# Nanobody mutations at the interface with an HNH endonuclease

The target was an HNH endonuclease from Actinomycetota.

Target sequence: MEAVLRRAQNVSLDYQPGFFRANGWLSLNIGSTSRRLYKLGRDDYVALVDRANNEPILLLELGERHYWWFQSRFYIDIDGLSEDEVNALLVTRLQRERQHIANAQATIASGTQPQPSGRKKIPEDVKQLVMVRDGAKCAYCGSTVDIQFDHIIPISLGGSSNPENLQILCGPCNRRKGAGVAIDPRYINPQTTSSATTTPTLPHDQSVPWWQQPGMQS

Starting nanobody, numbered sequentially: QVQLVESGGGLVQAGDSLRVSCAGSGFTFLLYTLGWFRQAPGKEREFVASIEPSGDTYYADSVRGRFTISRDNAESMMYLQMNSLKPEDTAVYYCAAERPSSYTEDGELKSAYWGQGTQVTVSS

The predicted pose of the binder on its target:
Amino acid sequence: MEAVLRRAQNVSLDYQPGFFRANGWLSLNIGSTSRRLYKLGRDDYVALVDRANNEPILLLELGERHYWWFQSRFYIDIDGLSEDEVNALLVTRLQRERQHIANAQATIASGTQPQPSGRKKIPEDVKQLVMVRDGAKCAYCGSTVDIQFDHIIPISLGGSSNPENLQILCGPCNRRKGAGVAIDPRYINPQTTSSATTTPTLPHDQSVPWWQQPGMQS
Amino acid sequence: QVQLVESGGGLVQAGDSLRVSCAGSGFTFLLYTLGWFRQAPGKEREFVASIEPSGDTYYADSVRGRFTISRDNAESMMYLQMNSLKPEDTAVYYCAAERPSSYTEDGELKSAYWGQGTQVTVSS
Repeated sequence: MEAVLRRAQNVSLDYQPGFFRANGWLSLNIGSTSRRLYKLGRDDYVALVDRANNEPILLLELGERHYWWFQSRFYIDIDGLSEDEVNALLVTRLQRERQHIANAQATIASGTQPQPSGRKKIPEDVKQLVMVRDGAKCAYCGSTVDIQFDHIIPISLGGSSNPENLQILCGPCNRRKGAGVAIDPRYINPQTTSSATTTPTLPHDQSVPWWQQPGMQS
Repeated sequence: QVQLVESGGGLVQAGDSLRVSCAGSGFTFLLYTLGWFRQAPGKEREFVASIEPSGDTYYADSVRGRFTISRDNAESMMYLQMNSLKPEDTAVYYCAAERPSSYTEDGELKSAYWGQGTQVTVSS
């Protein structure tokens, strides 16, 4: 069964403000490609960031792929979900994550030391799934050398060995991580520099009224 | 679900002013280009005014200088202030919102969401 709403790991936003109070460009980066989507004033961009903390934002429709922004994460749906449907899915998903963390914290506060499941091997099929998912690269720096499997939520804090709780880190990055801090691959900017392209996010000339452009009479 | 709801239409006399409003919900209002269109009986729907997320405005020649479009992104409202109304301004006025940046495999697709309209009647 295909996931209804999939987290996008290769997506980011970049806002390039204008001088003083001039409007700036909001661009969506997908992998190495950048698209200018919206020309916004700084105050509207700040308001947009605040709204994204409370409700999902539809940024782009690219074919059947709809790109959503919620809080610090990006998502793709291919089913034409409404904002209300996306909100329900994401709020529920985040509530389950918070409950998972709270349960792990309660275990520590009780003084109970979970048995270290780190002595048990991660199943080989799970390792392969994570390798394919993450491209066999360190989530922190993008290195393909000395890669190791790392639990995002440590086993000692109740973390599972399911693929959603596993990431790949190189030896140096894994040692630098130390105790307890989850690394979300979306927030790691590997040595690949994403540069904004000058590709217009509006392929039509801005001086042409939008109602005279193809498709406005639907 | 996206909804656009117009209000503020009515019957006025030539030379009067009237303000129509459009409330948007179910979408991120501040990202959308918004517009007013009108349709008189027996005529095709015509463009009146539009306002971009940037705040840039555009007007049909027939209303320039008399009509003012504005938006309040915090309240998700768009307005059309219509001054010096003429009998030829009589029409059903529709608000519209351009869908977000949208592309097909073959190119950009532009379409709009539409409200149900509000009647403006200007008697001579």

All structures and outcomes here came from computation, and no affinity was measured.

## Contacts with target Trp210 and Glu61

Introduced into the starting nanobody, T33S produced a predicted gain in binding. In CDR1, both threonine and serine lay against target Trp210, but with serine present, binder Glu52 gained a hydrogen bond to that tryptophan. Binder Arg99 replaced Pro100 against target Leu58, Pro100 met target Tyr38, and binder Phe37 lost contact with Trp210. Removing a methyl group may have let the indole ring settle more favorably. This design became the incumbent, the best so far and the basis for further mutations.

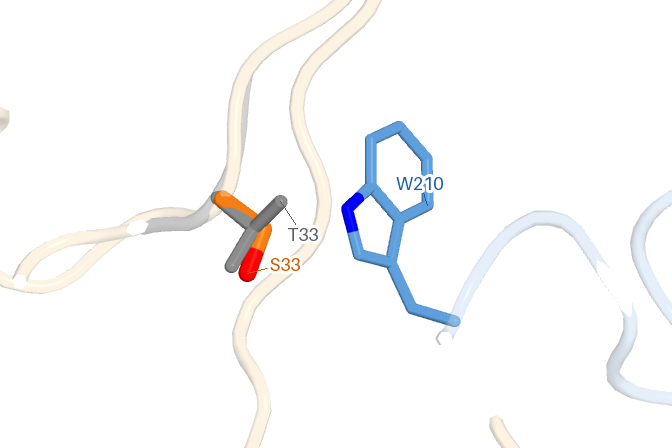
T33S beside target Trp210, with the old side chain in gray, the new one in orange and the target in blue. Each close-up shows one of several predicted models, with close polar atoms joined by dashes; the text counts only contacts that most of the models share.

With K110N, the incumbent was predicted to remain the better binder. Lys110 in CDR3 had formed a salt bridge with target Glu61, which a short, neutral asparagine could not reproduce. The variant could not be placed reliably on the target, so that explanation remained an inference.

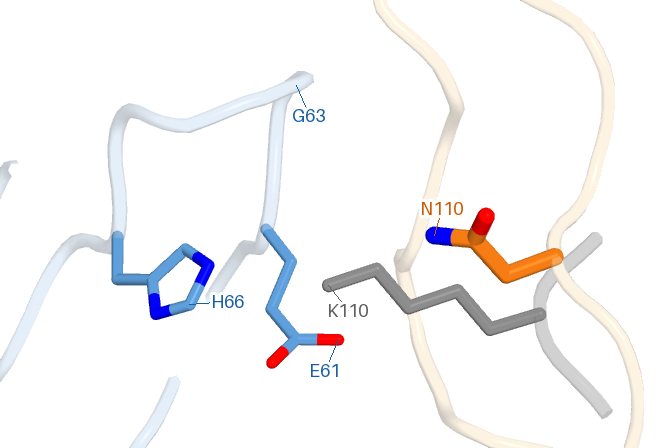
K110N with target Glu61, Gly63 and His66.

S33F came out far behind the incumbent in the predictions. Ser33 had fitted against target Trp210, whereas the phenylalanine design had no dependable binding geometry. Together with T33S, this suggested that the tryptophan left room for only a small side chain.

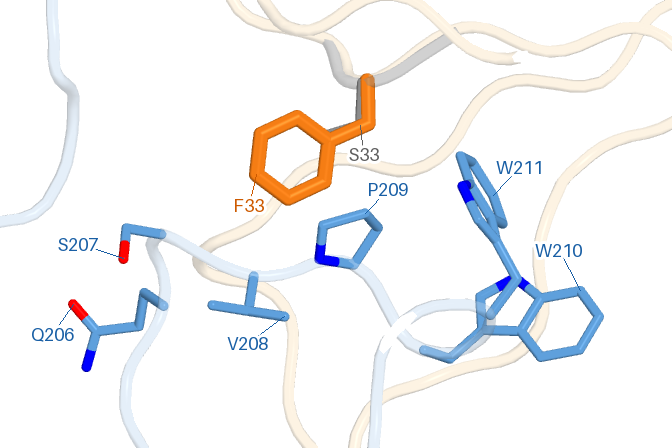
S33F beside the target segment from Gln206 to Trp211.

## The target's strands and neighboring surfaces

S54Y+E98W was a large setback for predicted binding. Ser54 in CDR2 had made backbone hydrogen bonds to target Asn23 and Lys39, while Glu98 in CDR3 had rested against target Trp210. The variant's placement was uncertain. Either aromatic ring could have crowded a close contact, and their effects were not separated.

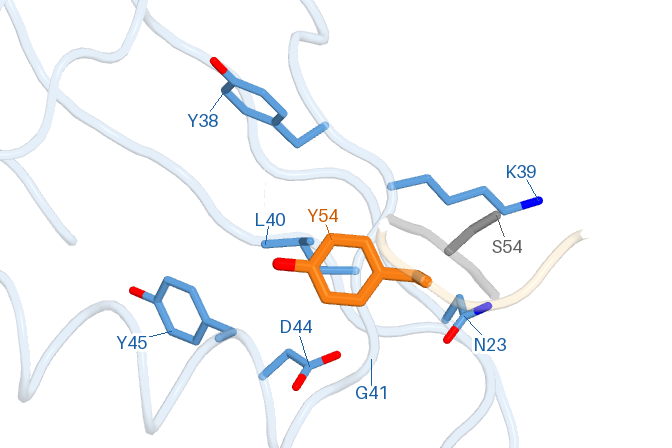
S54Y near target Asn23, Lys39 and Asp44, with the variant laid onto the earlier design's pose.

Set against the incumbent, L30F+L34I+S101M showed far inferior computed binding. Binder Leu30 had contacted target Leu40 and Leu48, and Leu34 had only grazed target Trp210. Binder Ser101 had nestled against target Leu37, Tyr38 and Leu60, hydrogen bonding to the backbones of Leu37 and Glu61. No reliable complex emerged. Added bulk at position 30 or 101 was a plausible cause, although no mutation could be singled out.

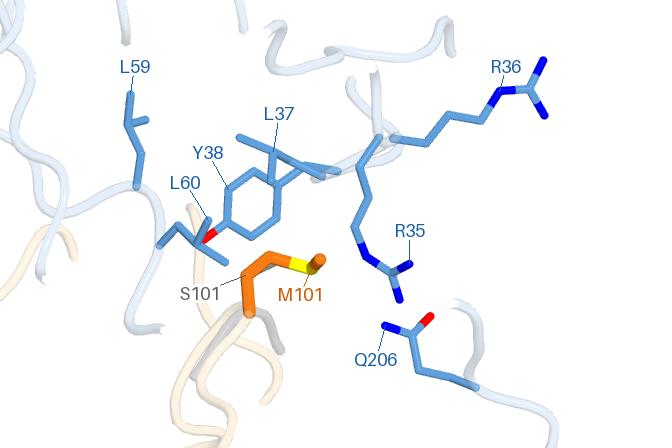
S101M among target Leu37, Tyr38, Leu59 and Leu60.

Bearing S102K, the nanobody was predicted to bind less strongly. Ser102 in CDR3 had hydrogen bonded to target Glu61. The lysine formed a salt bridge there instead, but binder Lys110 lost its own. The two lysines apparently competed for one carboxylate, so the added charge merely displaced an existing interaction.

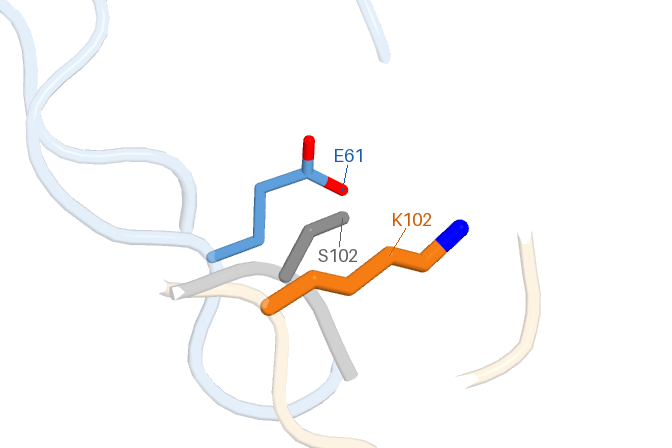
S102K beside target Glu61.

R99Q+S102N+Y103F produced a large loss in predicted binding. Binder Arg99 and Ser102 had engaged target Glu61 through a salt bridge and a hydrogen bond, respectively. Binder Tyr103 had hydrogen bonded to target Gln206 and paired its backbone with target Glu61 and Gly63. The mutations removed a charge and the tyrosine hydroxyl while enlarging position 102. With no trustworthy model of the complex, their individual costs were unknown.

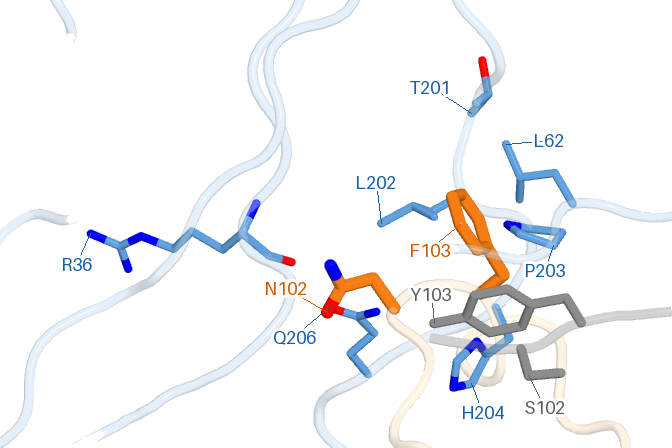
Y103F and S102N near target Leu62, Leu202, His204 and Gln206, with the variant laid onto the earlier design's pose.

The incumbent was also expected to outperform S101L. Like serine, leucine touched target Leu37, Tyr38 and Leu60 and kept the backbone pairing with Glu61, but it lacked the hydrogen bond to Leu37. Binder Arg99 left target Leu58, while binder Phe37 regained target Trp210. Leucine reached no new partners, suggesting that this site, though largely hydrophobic, had little space to fill.

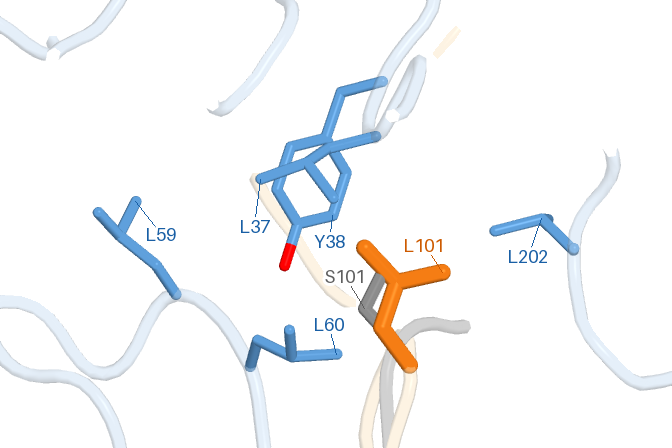
S101L among target Leu37, Tyr38, Leu59 and Leu60.

T28W+S50Y fell far behind the incumbent in computed binding. Thr28 in CDR1 had leaned on target Ile57, and Ser50 in CDR2 on target Trp211. The variant found no convincing orientation, possibly because one or both large rings obstructed surfaces that the small residues had already reached.

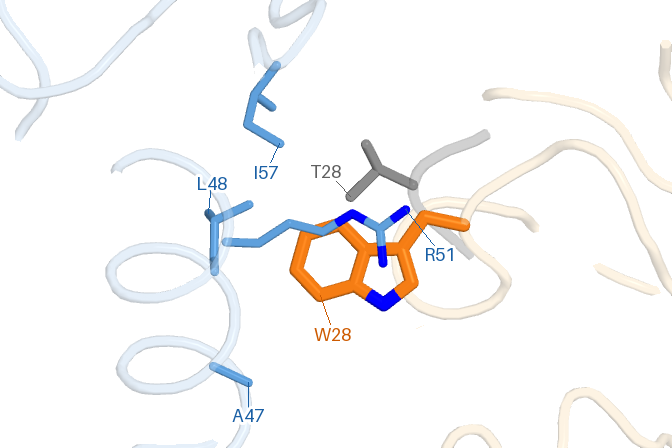
T28W near target Ala47, Leu48, Arg51 and Ile57.

F29G+L34F+R99T was a severe setback in the predictions. Binder Phe29 had made no consistent target contact and Leu34 only a marginal one, whereas Arg99 had engaged target Leu58 and Glu61. The new contacts could not be determined. Residues at positions 29 and 34 commonly support CDR1 and the nanobody core, so a disturbed loop was as plausible a cause as the altered position 99.

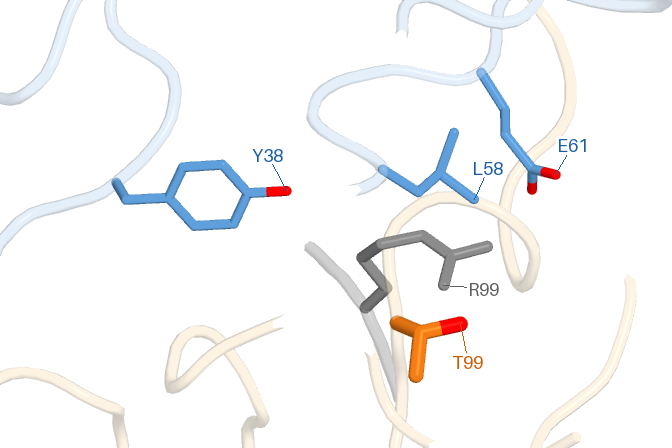
R99T near target Tyr38, Leu58 and Glu61, with the variant laid onto the earlier design's pose.

## CDR3 and the target's C-terminal segment

Compared with the incumbent, A112V had inferior predicted binding. Alanine and valine both touched target Met216, but the salt bridge between binder Lys110 and target Glu61 disappeared. The branched side chain may have nudged CDR3 without adding a useful contact.

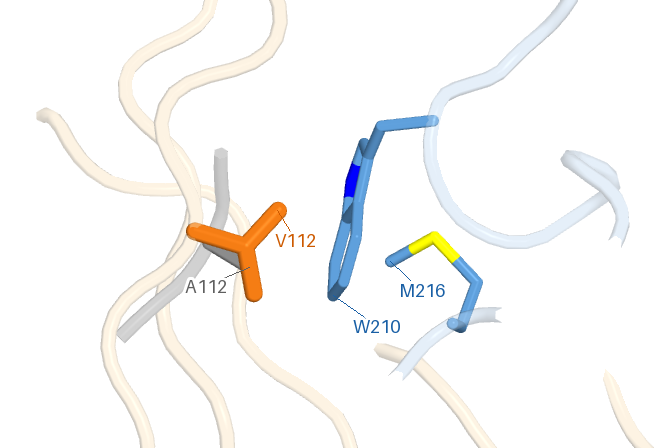
A112V beside target Trp210 and Met216.

With G107I, the nanobody was predicted to bind much less strongly. Binder Gly107 had only brushed target Pro203 and His204, and the variant's position on the target was unresolved. These faint contacts did not explain the loss, though glycine may have allowed a turn that isoleucine could not adopt.

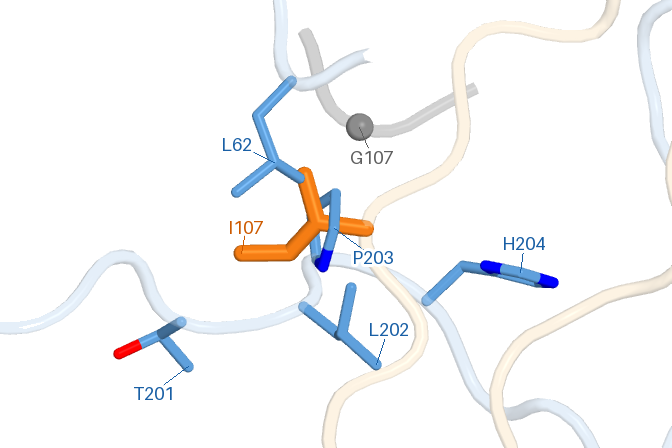
G107I near target Leu62, Pro203 and His204, with the variant laid onto the earlier design's pose.

Y103L produced a steep loss in computed binding. Beyond its hydrogen bonds, binder Tyr103 had lain against target Leu60, Leu202 and His204, linking a strand to the C-terminal segment. The leucine design gave no reliable arrangement. Both replacements tried here lacked the hydroxyl, and leucine also lacked the ring, so either feature may have mattered.

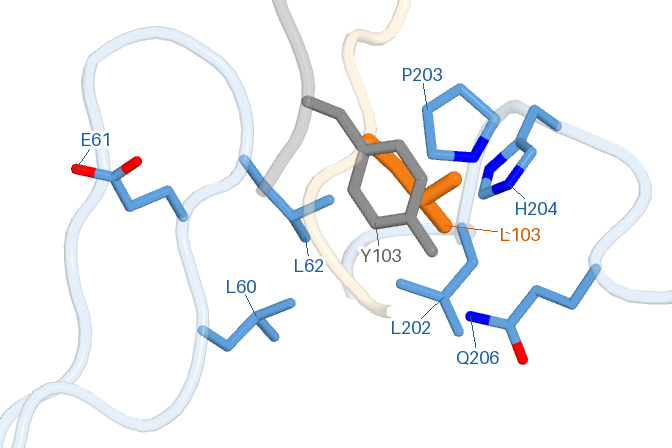
Y103L near target Leu60, Leu202, His204 and Gln206, with the variant laid onto the earlier design's pose.

## Around target Trp211, Tyr38 and Leu58

Y58N+S101A was predicted to outperform the incumbent. In CDR2, Asn58 preserved the tyrosine's contact with target Trp211. Binder Ala101 lost serine's hydrogen bond to target Leu37, but kept the surrounding contacts and Glu61 pairing, and its backbone bonded to target Tyr38. In the framework, Phe37 gained target Trp210 and Met216, and Arg45 bonded to the backbone of target Gly215. Binder Arg99 left target Leu58.

Since alanine and leucine both lacked a hydroxyl, size seemed more important than polarity at position 101, although neither mutation in this pair was tested alone. Both were carried forward in the new incumbent.

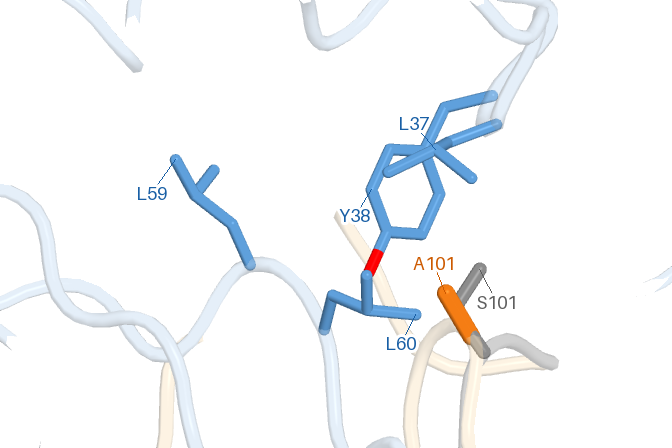
S101A among target Leu37, Tyr38, Leu59 and Leu60.

L31P+P53G+N58Y came out far behind that incumbent in the predictions. Binder Leu31 had occupied a hydrophobic patch formed by target Tyr38, Leu40 and Leu48. Binder Pro53 had skimmed target Lys39, Leu40 and Asp44, and Asn58 had touched target Trp211. The variant could not be positioned with confidence. Because earlier designs had accommodated Tyr58, the lost leucine or the altered loop backbones seemed likelier causes.

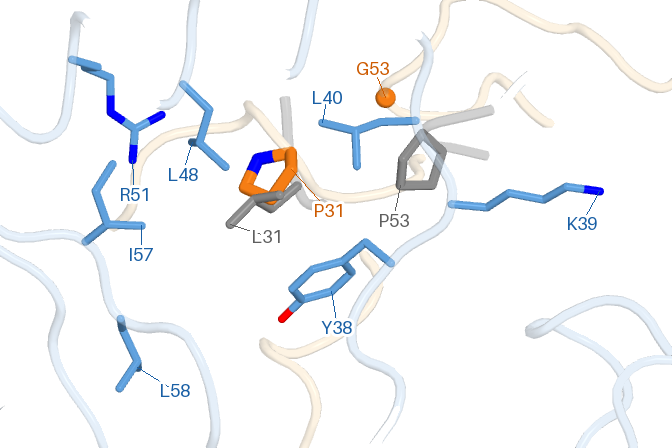
L31P and P53G near target Tyr38, Lys39, Leu40 and Leu48.

R99K improved predicted binding and became the incumbent. Lysine retained arginine's salt bridge with target Glu61 and also lay closely against that residue. Binder Ala101 lost contact with target Leu37, and binder Lys110 lost a hydrogen bond to the backbone of target Gly63. The slimmer cation may have fitted better, but the contacts did not clearly account for the gain.

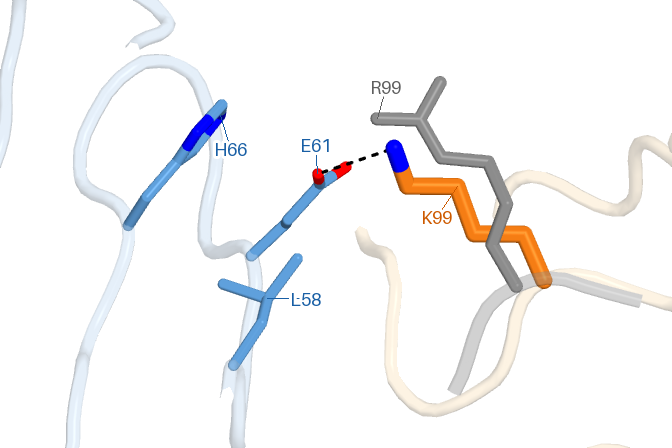
R99K with target Leu58, Glu61 and His66.

Set against the incumbent, E98N+K99H+T104D showed superior computed binding and was retained. Binder Asn98 stayed against target Trp210, now without a negative charge beside the indole. Binder His99 gave up the Glu61 salt bridge, instead resting on target Tyr38 and hydrogen bonding to it and to the backbone of target Leu58. Binder Asp104 lightly touched target Gly63, where threonine had made no stable contact.

The nanobody also shifted, bringing its Glu105, Leu109 and Lys110 against target Gly63, Trp210 and Glu61, respectively. No single mutation could be credited, but a salt bridge from position 99 was evidently dispensable in this setting.

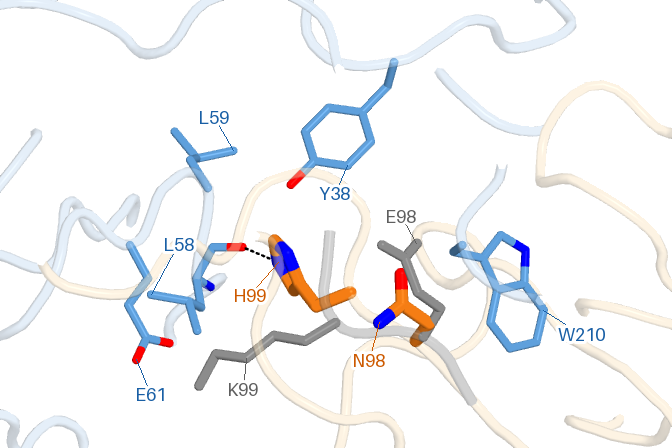
K99H and E98N with target Tyr38, Leu58, Glu61 and Trp210.

## The interface as a whole

The best design carried T33S+Y58N+E98N+R99H+S101A+T104D relative to the start. It was predicted to bind far better than the starting nanobody, with a confidently modeled interface.

Final sequence: QVQLVESGGGLVQAGDSLRVSCAGSGFTFLLYSLGWFRQAPGKEREFVASIEPSGDTNYADSVRGRFTISRDNAESMMYLQMNSLKPEDTAVYYCAANHPASYDEDGELKSAYWGQGTQVTVSS

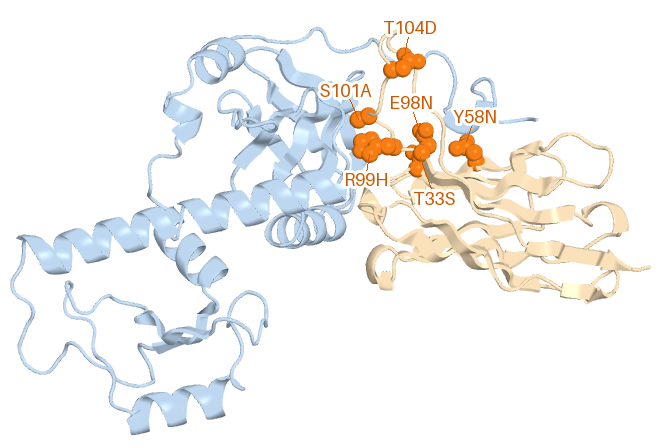
The final complex, with the target in pale blue, the binder in pale orange and side chains that differ from the start as orange spheres.

The predictions favored a CDR3 that paired its backbone with target Glu61 and Gly63, using a small residue at 101, serine at 102 and tyrosine at 103. Binder Lys110 supplied the salt bridge to Glu61, and every single mutation that removed it lowered predicted binding. Position 99 accommodated either a cation facing Glu61 or, in the best design, a histidine facing target Tyr38.

Target Trp210 and Trp211 were best accommodated by compact polar binder residues at 33, 50, 58 and 98, with Glu52 providing a hydrogen bond and Phe37 and Phe47 providing aromatic surfaces. Binder Leu30 and Leu31 covered the hydrophobic patch around target Leu40 and Leu48, though neither was varied alone.

The predictions argued against added bulk at binder positions 33, 101, 107 and 112, a competing lysine at 102, and exchanging Tyr103 for leucine. Overall, they favored close-fitting side chains that preserved backbone pairing and left room for the target's tryptophans.